# A minibinder against the helix-and-strand face of a MarR regulator

A lone phenylalanine supplied the only aromatic ring at a site otherwise rich in arginine and lysine. The site belonged to a MarR-family DNA-binding transcriptional regulator from Lutimaribacter, the target of an 86-residue minibinder. All structures here were computer models, and every effect on binding was predicted from them rather than measured.

Target sequence: MPGMRDKDTGISDGVHPPIRSIRDALSFRIARMAAINERAGGIYFQTELGLRLNEWRVLGLVAASGTAAFSDIRDQLLIDKGQLSRVVRTLVDRGLLESRPSETDARQITLALTADGRALHDRAIGFTAERNDSMVSVLSAAECRQLHDMLDRLIRHNEQLLAQKEGK

Starting binder: RRLTDREERERALAFILGAASDDDEAELRERARAIFAETEGRGPDAFYDALERELERDDSDDEDLRANRELLLVTLRRQRRRYRAQ

Computed backbone of the complex, before any changes:
Amino acid sequence: MPGMRDKDTGISDGVHPPIRSIRDALSFRIARMAAINERAGGIYFQTELGLRLNEWRVLGLVAASGTAAFSDIRDQLLIDKGQLSRVVRTLVDRGLLESRPSETDARQITLALTADGRALHDRAIGFTAERNDSMVSVLSAAECRQLHDMLDRLIRHNEQLLAQKEGK
Amino acid sequence: RRLTDREERERALAFILGAASDDDEAELRERARAIFAETEGRGPDAFYDALERELERDDSDDEDLRANRELLLVTLRRQRRRYRAQ
Repeated sequence: MPGMRDKDTGISDGVHPPIRSIRDALSFRIARMAAINERAGGIYFQTELGLRLNEWRVLGLVAASGTAAFSDIRDQLLIDKGQLSRVVRTLVDRGLLESRPSETDARQITLALTADGRALHDRAIGFTAERNDSMVSVLSAAECRQLHDMLDRLIRHNEQLLAQKEGK
Repeated sequence: RRLTDREERERALAFILGAASDDDEAELRERARAIFAETEGRGPDAFYDALERELERDDSDDEDLRANRELLLVTLRRQRRRYRAQ
């Protein structure tokens, strides 16, 4: 068996290790980690804040933008319109969000936090920090920073590939 | 600038037609246009009353369409409140 010396990495077309089963694929590892995070995060936010995970995600994305178009939130979460409508309606009914026609395009729905929504968001961001510290605690700080950078690059690249396929 | 009654009616119609723009929302768009015509000359409150009644009808067995209508209704009511307060 040849050694794993760098001289065997001359001109190589593939950087992904060999795949002999689905478990070897990076895409499967990402899906597995996401599914674990969805379940664990959902339990955490429900227990600590009484929020379903997608409710937190909508609240957080609106907070980050100040105001946000409904369609932009839908696109960022990659969920369908009906699903987002149900989440937004729940948050509006709880007095955490407002929905308005956009002032710049009357055809768009604009979302904004209420004062109660901002207060809940400010508490939730601290719980998000605790959850993420726990999630990555097996990594060094340098490893965590590198992972963030690698994930950001992979996300940008694969969003572009997706846009190419959907732009048919 | 304060909107005229005509401008307010047009703003409310534009909102429904734009926010309910999916292919499976065509029936709602047609109803909204009919209601707009039926309430001409009767002011924005007559148009809003009829629009809200149309959105409140629970005759869809499609959960997604129902959720979309409910969000439209909540949003339209906020717009109406702002008009009344001007």

In the starting model, helix 4 of the binder lay across the target's helix bearing Lys81, Ser85 and Arg86 and reached the strand ending at Pro101. Helix 1 and the following loop met the target's Lys81, Arg107 and Ile109. Each round made one or two replacements in the binder and was compared with the running best, initially the starting design.

## The two contacting helices

Round 1 combined Phe15Ile and Ala67Glu and was predicted to destabilize the complex strongly. The binder's Phe15, in helix 1, had rested on the target's Pro101 and Ile109, while its Ala67, in helix 4, sat against the target's Ser85 and Arg86. The variant could not be placed reliably. Lost ring contact or crowding by glutamate might have been responsible, but the pairing left this open.

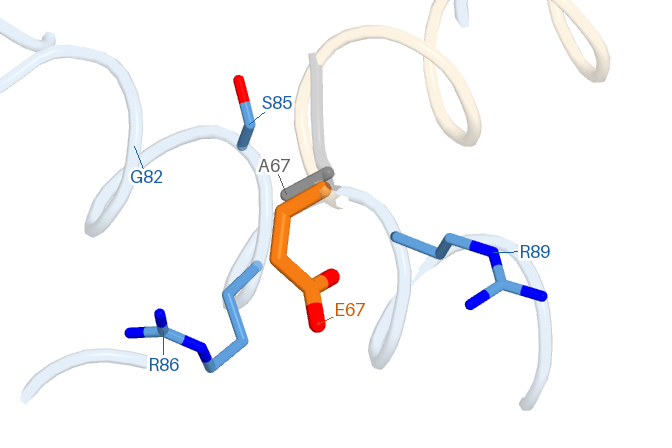
Ala67Glu beside the target's Gly82, Ser85, Arg86 and Arg89, with the old side chain gray, the new one orange and target residues blue, as in all close-ups. In every panel, a dashed line is a polar contact in that particular model; the discussion ignores those that don't recur across predictions.

In round 2, Gln79Glu was computed to be favorable and became the running best. Both side chains lay against the target's Pro101 from helix 4, and the binder's Phe15 gained contact with the target's Ala106. No salt bridge appeared, so any benefit of negative charge near this basic surface remained an inference.

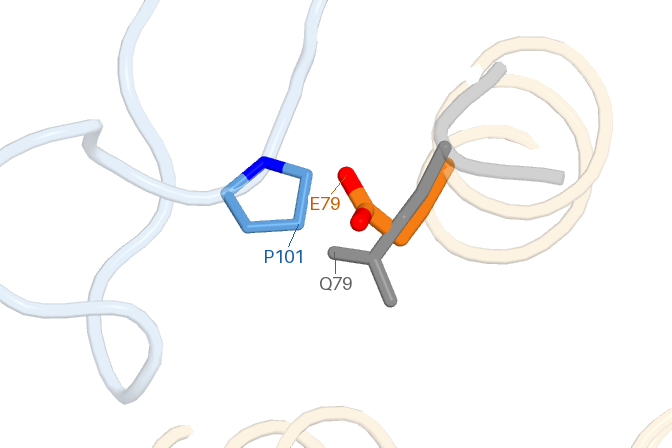
Gln79Glu beside the target's Pro101.

## The end of helix 1, its loop and the hydrophobic patch

Gly18Arg, in round 3, was computed to be highly unfavorable. The glycine in helix 1 had only grazed the target's Arg107, and the variant had no dependable binding arrangement. A long cationic side chain probably found too little room and a repelling neighbor.

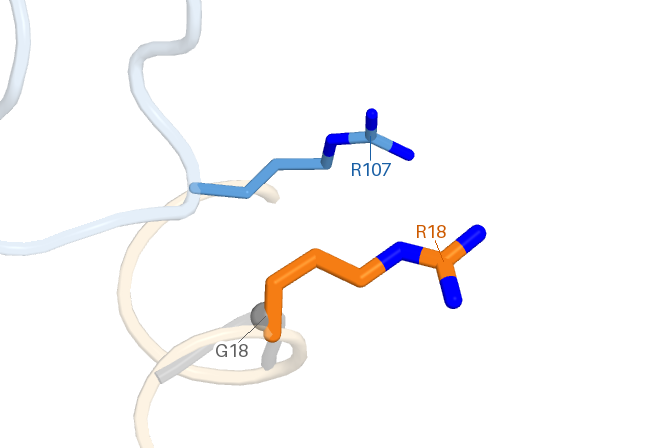
Gly18Arg near the target's Arg107.

Round 4 introduced Asp22His, with a large predicted destabilization. From the binder's loop, aspartate had formed a salt bridge with the target's Lys81. Histidine, being mostly neutral, could not supply that charge pairing, which may explain why no convincing complex emerged.

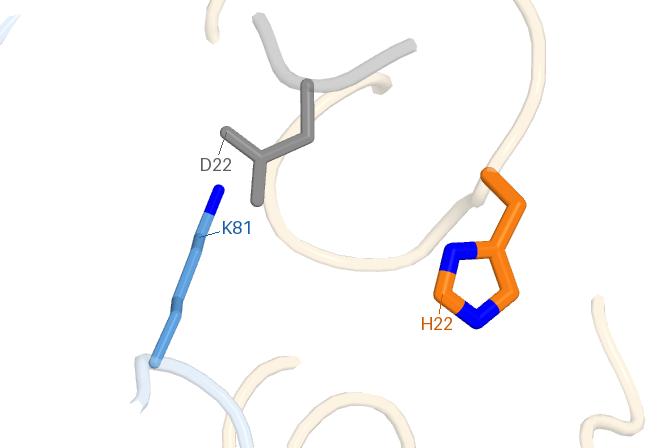
Asp22His, superimposed on the earlier pose, with the target's Lys81.

Leu71Ser followed in round 5 and was predicted to destabilize the complex severely. The leucine in helix 4 had nestled among the target's Phe70, Ser85, Val88 and Ile109. Small, polar serine would leave this largely hydrophobic patch uncovered, and the modelled placement became uncertain.

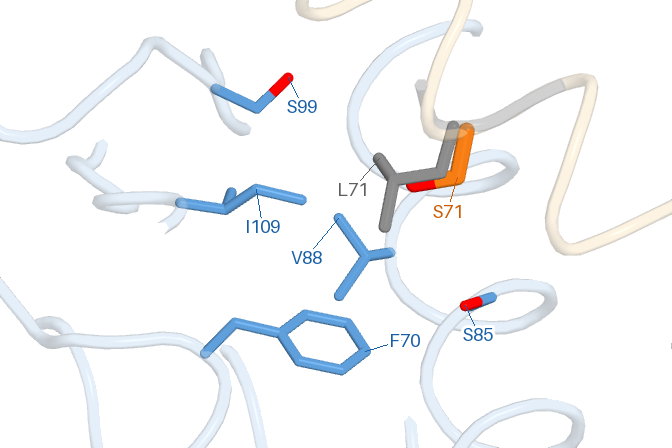
Leu71Ser, superimposed on the earlier pose, with the target's Phe70, Ser85, Val88 and Ile109.

Round 6 paired Glu25Tyr with Asp64Tyr, a combination computed to be very unfavorable. The binder's loop residue Glu25 had been another salt-bridge partner of the target's Lys81. Its Asp64, in helix 4, had touched the target's Gly82 and paired with Arg86, though close to the like-charged Asp80. Removing both acids plausibly cost too much attraction, but without a reliable model their shares were unknown. The Gln79Glu design remained the running best.

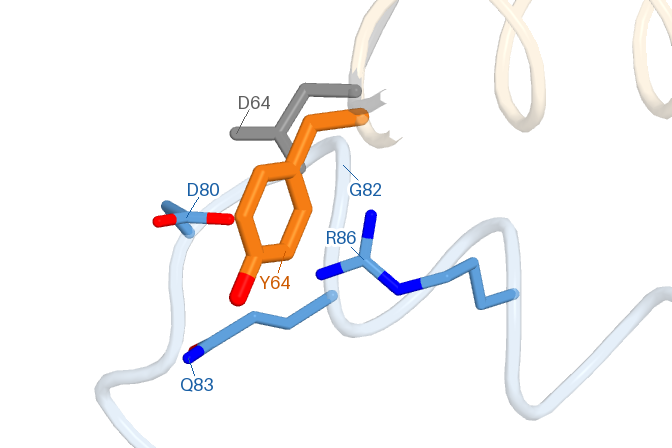
Asp64Tyr, superimposed on the earlier pose, with the target's Asp80, Gly82, Gln83 and Arg86.

## Along helix 4

In round 7, Arg78Trp was predicted to stabilize the complex greatly and was carried forward. The binder's arginine had formed a salt bridge with the target's Glu98, but had also pressed against the target's positive Arg100. Tryptophan gave up the bridge and lay against Arg100 and Pro101. Relief of charge repulsion was a likely benefit, although this round could not separate it from the new ring contact.

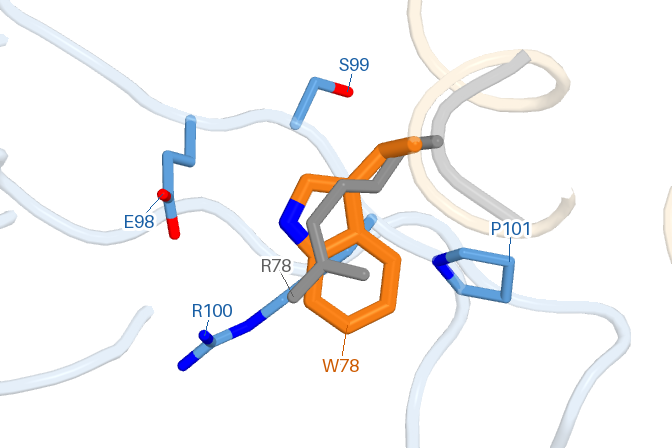
Arg78Trp beside the target's Glu98, Ser99, Arg100 and Pro101.

Glu25Phe and Leu71Pro, made together in round 8, were computed to be strongly unfavorable. The first removed a salt bridge to the target's Lys81. The second took leucine from the hydrophobic patch and put proline, which lacks a backbone amide hydrogen, inside a helix. Either could have accounted for the absence of a credible complex.

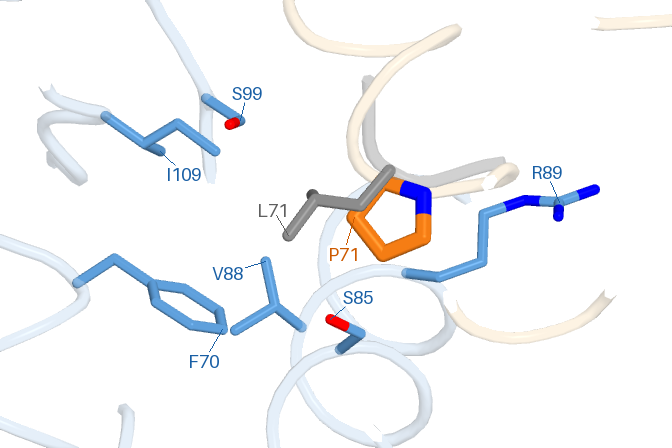
Leu71Pro, superimposed on the earlier pose, with the target's Phe70, Ser85, Val88 and Ile109.

Round 9 made Glu79Val, which was predicted to destabilize the complex markedly. Valine still touched the target's Pro101. Elsewhere, the binder's Arg11 lost contact with the target's Ala106, while its Trp78 gained contact and a hydrogen bond with the target's Glu98. These shifts hardly explained so large a penalty. Lost negative charge would fit the earlier preference for glutamate over glutamine, and valine's poor helix propensity may have added to it.

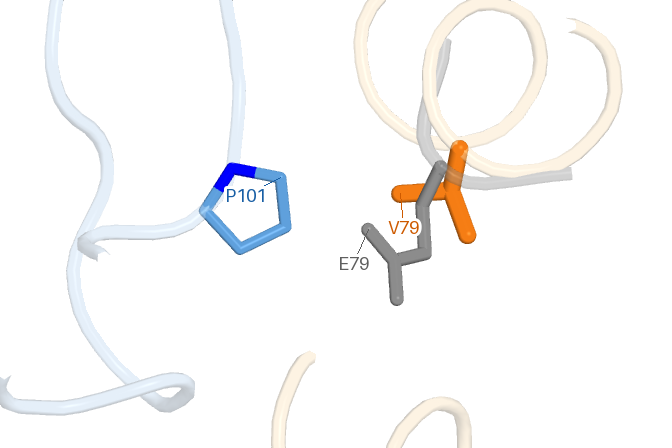
Glu79Val beside the target's Pro101.

Ala14Ser with Glu63Gly, in round 10, was computed to be essentially neutral and was not kept. In helix 1, serine brushed the target's Arg107 much as alanine had. In helix 4, glutamate's contact with the target's Arg86 gave way to a hydrogen bond from that arginine to the glycine backbone. Neither original side chain seemed essential, unless opposing effects cancelled.

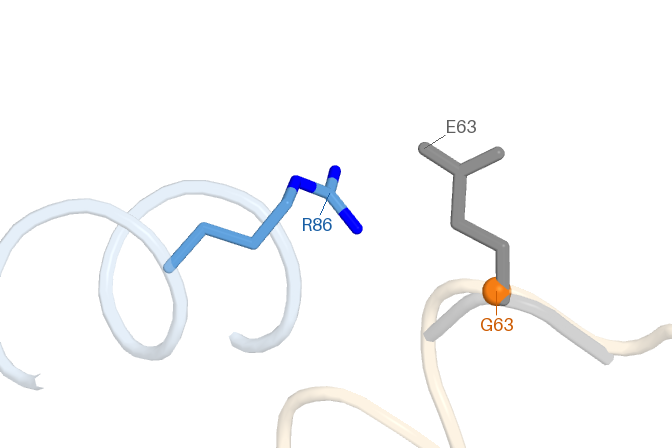
Glu63Gly beside the target's Arg86.

Round 11 combined Asp64Tyr and Trp78Ser and was computed to be unfavorable. Tyrosine lay against the target's Lys81 and Gly82, ending the repulsion with Asp80 but also the salt bridge with Arg86. Serine traded tryptophan's contacts for a hydrogen bond to the backbone of the target's Ser99. The cost could not be assigned to either replacement alone.

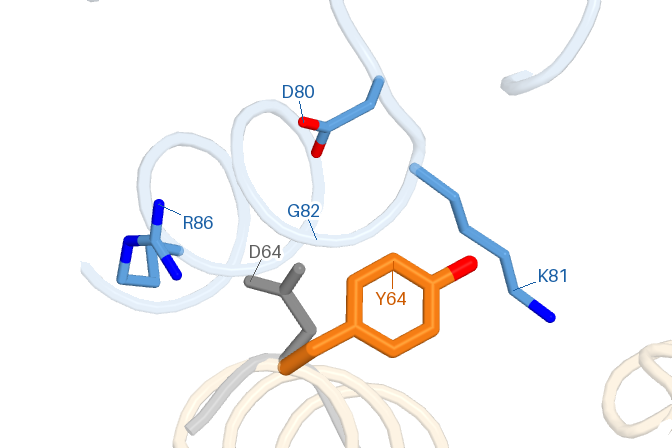
Asp64Tyr with the target's Asp80, Lys81, Gly82 and Arg86.

## Around the target's Lys81 and strands

Ala20Thr, in round 12, brought a large predicted destabilization. This alanine in the binder's loop had made only glancing contact with the target's Lys81, yet the variant could not be positioned with confidence. So light a contact explained little, though branched threonine might have distorted the loop.

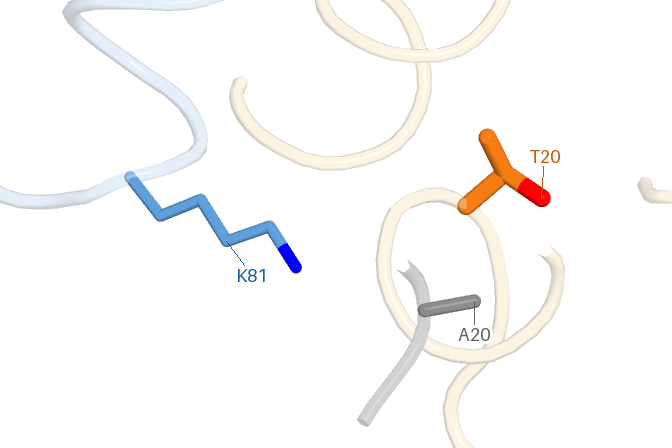
Ala20Thr, superimposed on the earlier pose, with the target's Lys81.

In round 13, Asn68Gln was predicted to destabilize the complex. Asparagine in helix 4 had touched the target's Lys81 and hydrogen-bonded to its Ser85. Glutamine kept only the lysine contact, although the binder's Trp78 gained contact and a hydrogen bond with the target's Glu98. The longer amide apparently gave up a polar partner without adequate local compensation.

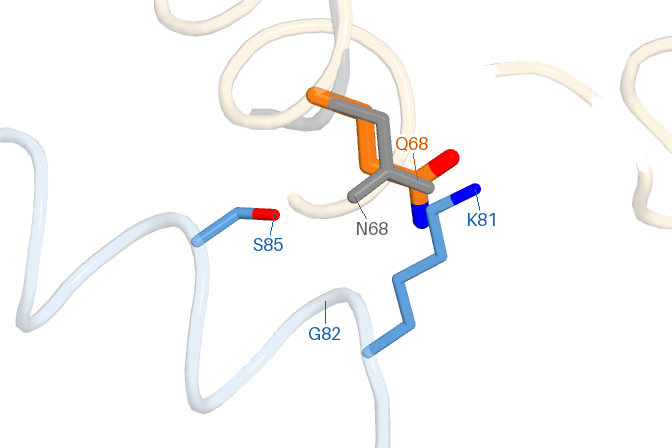
Asn68Gln with the target's Lys81, Gly82 and Ser85.

Round 14 made Trp78Ala, with little predicted change in stability, and tryptophan was retained. Alanine only skimmed the target's Ser99 and Arg100. The binder's Arg11 gained a hydrogen bond to the backbone of the target's Ser102, while its Phe15 left the target's Ala106. Since the ring proved dispensable, the gain in round 7 probably came mainly from removing arginine.

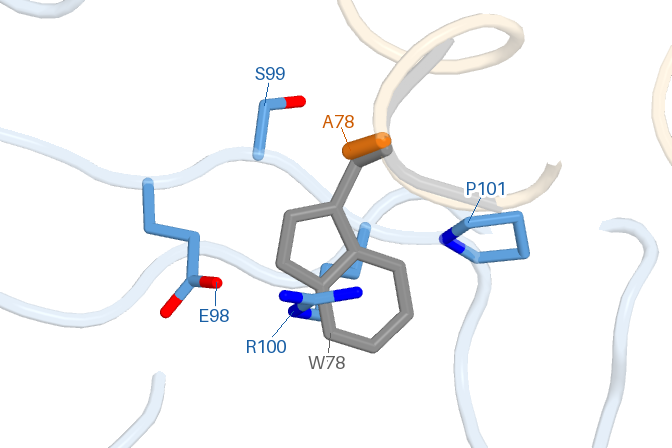
Trp78Ala beside the target's Glu98, Ser99, Arg100 and Pro101.

Arg11Ser and Asn68Phe, combined in round 15, were computed to be favorable and became the running best. In helix 1, serine exchanged arginine's contact with the target's Ala106 for a hydrogen bond to Arg107. Phenylalanine lost the hydrogen bond to the target's Ser85 but kept Lys81 and reached Ile109, plausibly adding the hydrophobic contact that glutamine had not supplied.

The target's Arg107 also gained a salt bridge with the binder's Glu79 and contact with its Phe15, which left the target's Ala106. Meanwhile, the binder's Ala19 lost its backbone hydrogen bonds to the target's Lys81 and Arg107. Neither replacement could be credited separately.

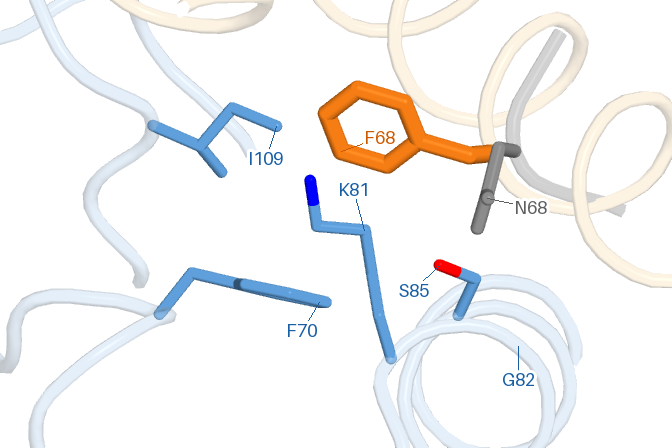
Asn68Phe with the target's Phe70, Lys81, Gly82, Ser85 and Ile109.

## The assembled interface

The best design overall carried Arg11Ser, Asn68Phe, Arg78Trp and Gln79Glu. Its interface was modelled with confidence and computed to be far more favorable than the starting one.

Final binder: RRLTDREERESALAFILGAASDDDEAELRERARAIFAETEGRGPDAFYDALERELERDDSDDEDLRAFRELLLVTLRWERRRYRAQ

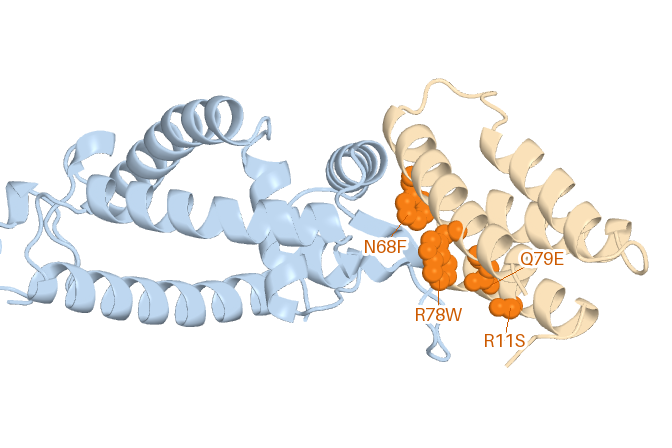
The whole final complex, with the target pale blue, the binder pale orange and side chains that differ from the start as orange spheres.

The predictions favored a hydrophobic center ringed by acids. The binder's Leu71 covered the target's Phe70, Val88 and Ile109, flanked by the binder's Phe15 and Phe68, although neither ring was tested alone. Among the acids, support was clearest for the binder's Asp22, facing the target's Lys81, and its Glu79, beside the target's Pro101 and Arg107. The binder's Glu25 and Asp64 were changed only in pairs, and its Glu70, which paired with the target's Arg89, went untested.

Binder position 78 was best uncharged, with tryptophan and alanine serving about equally, while positions 18 and 20 favored their small glycine and alanine. The predictions argued against placing arginine beside the target's Arg100 or Arg107, shrinking Leu71 to a polar residue, lengthening the amide at position 68, or removing the acids that faced this basic surface.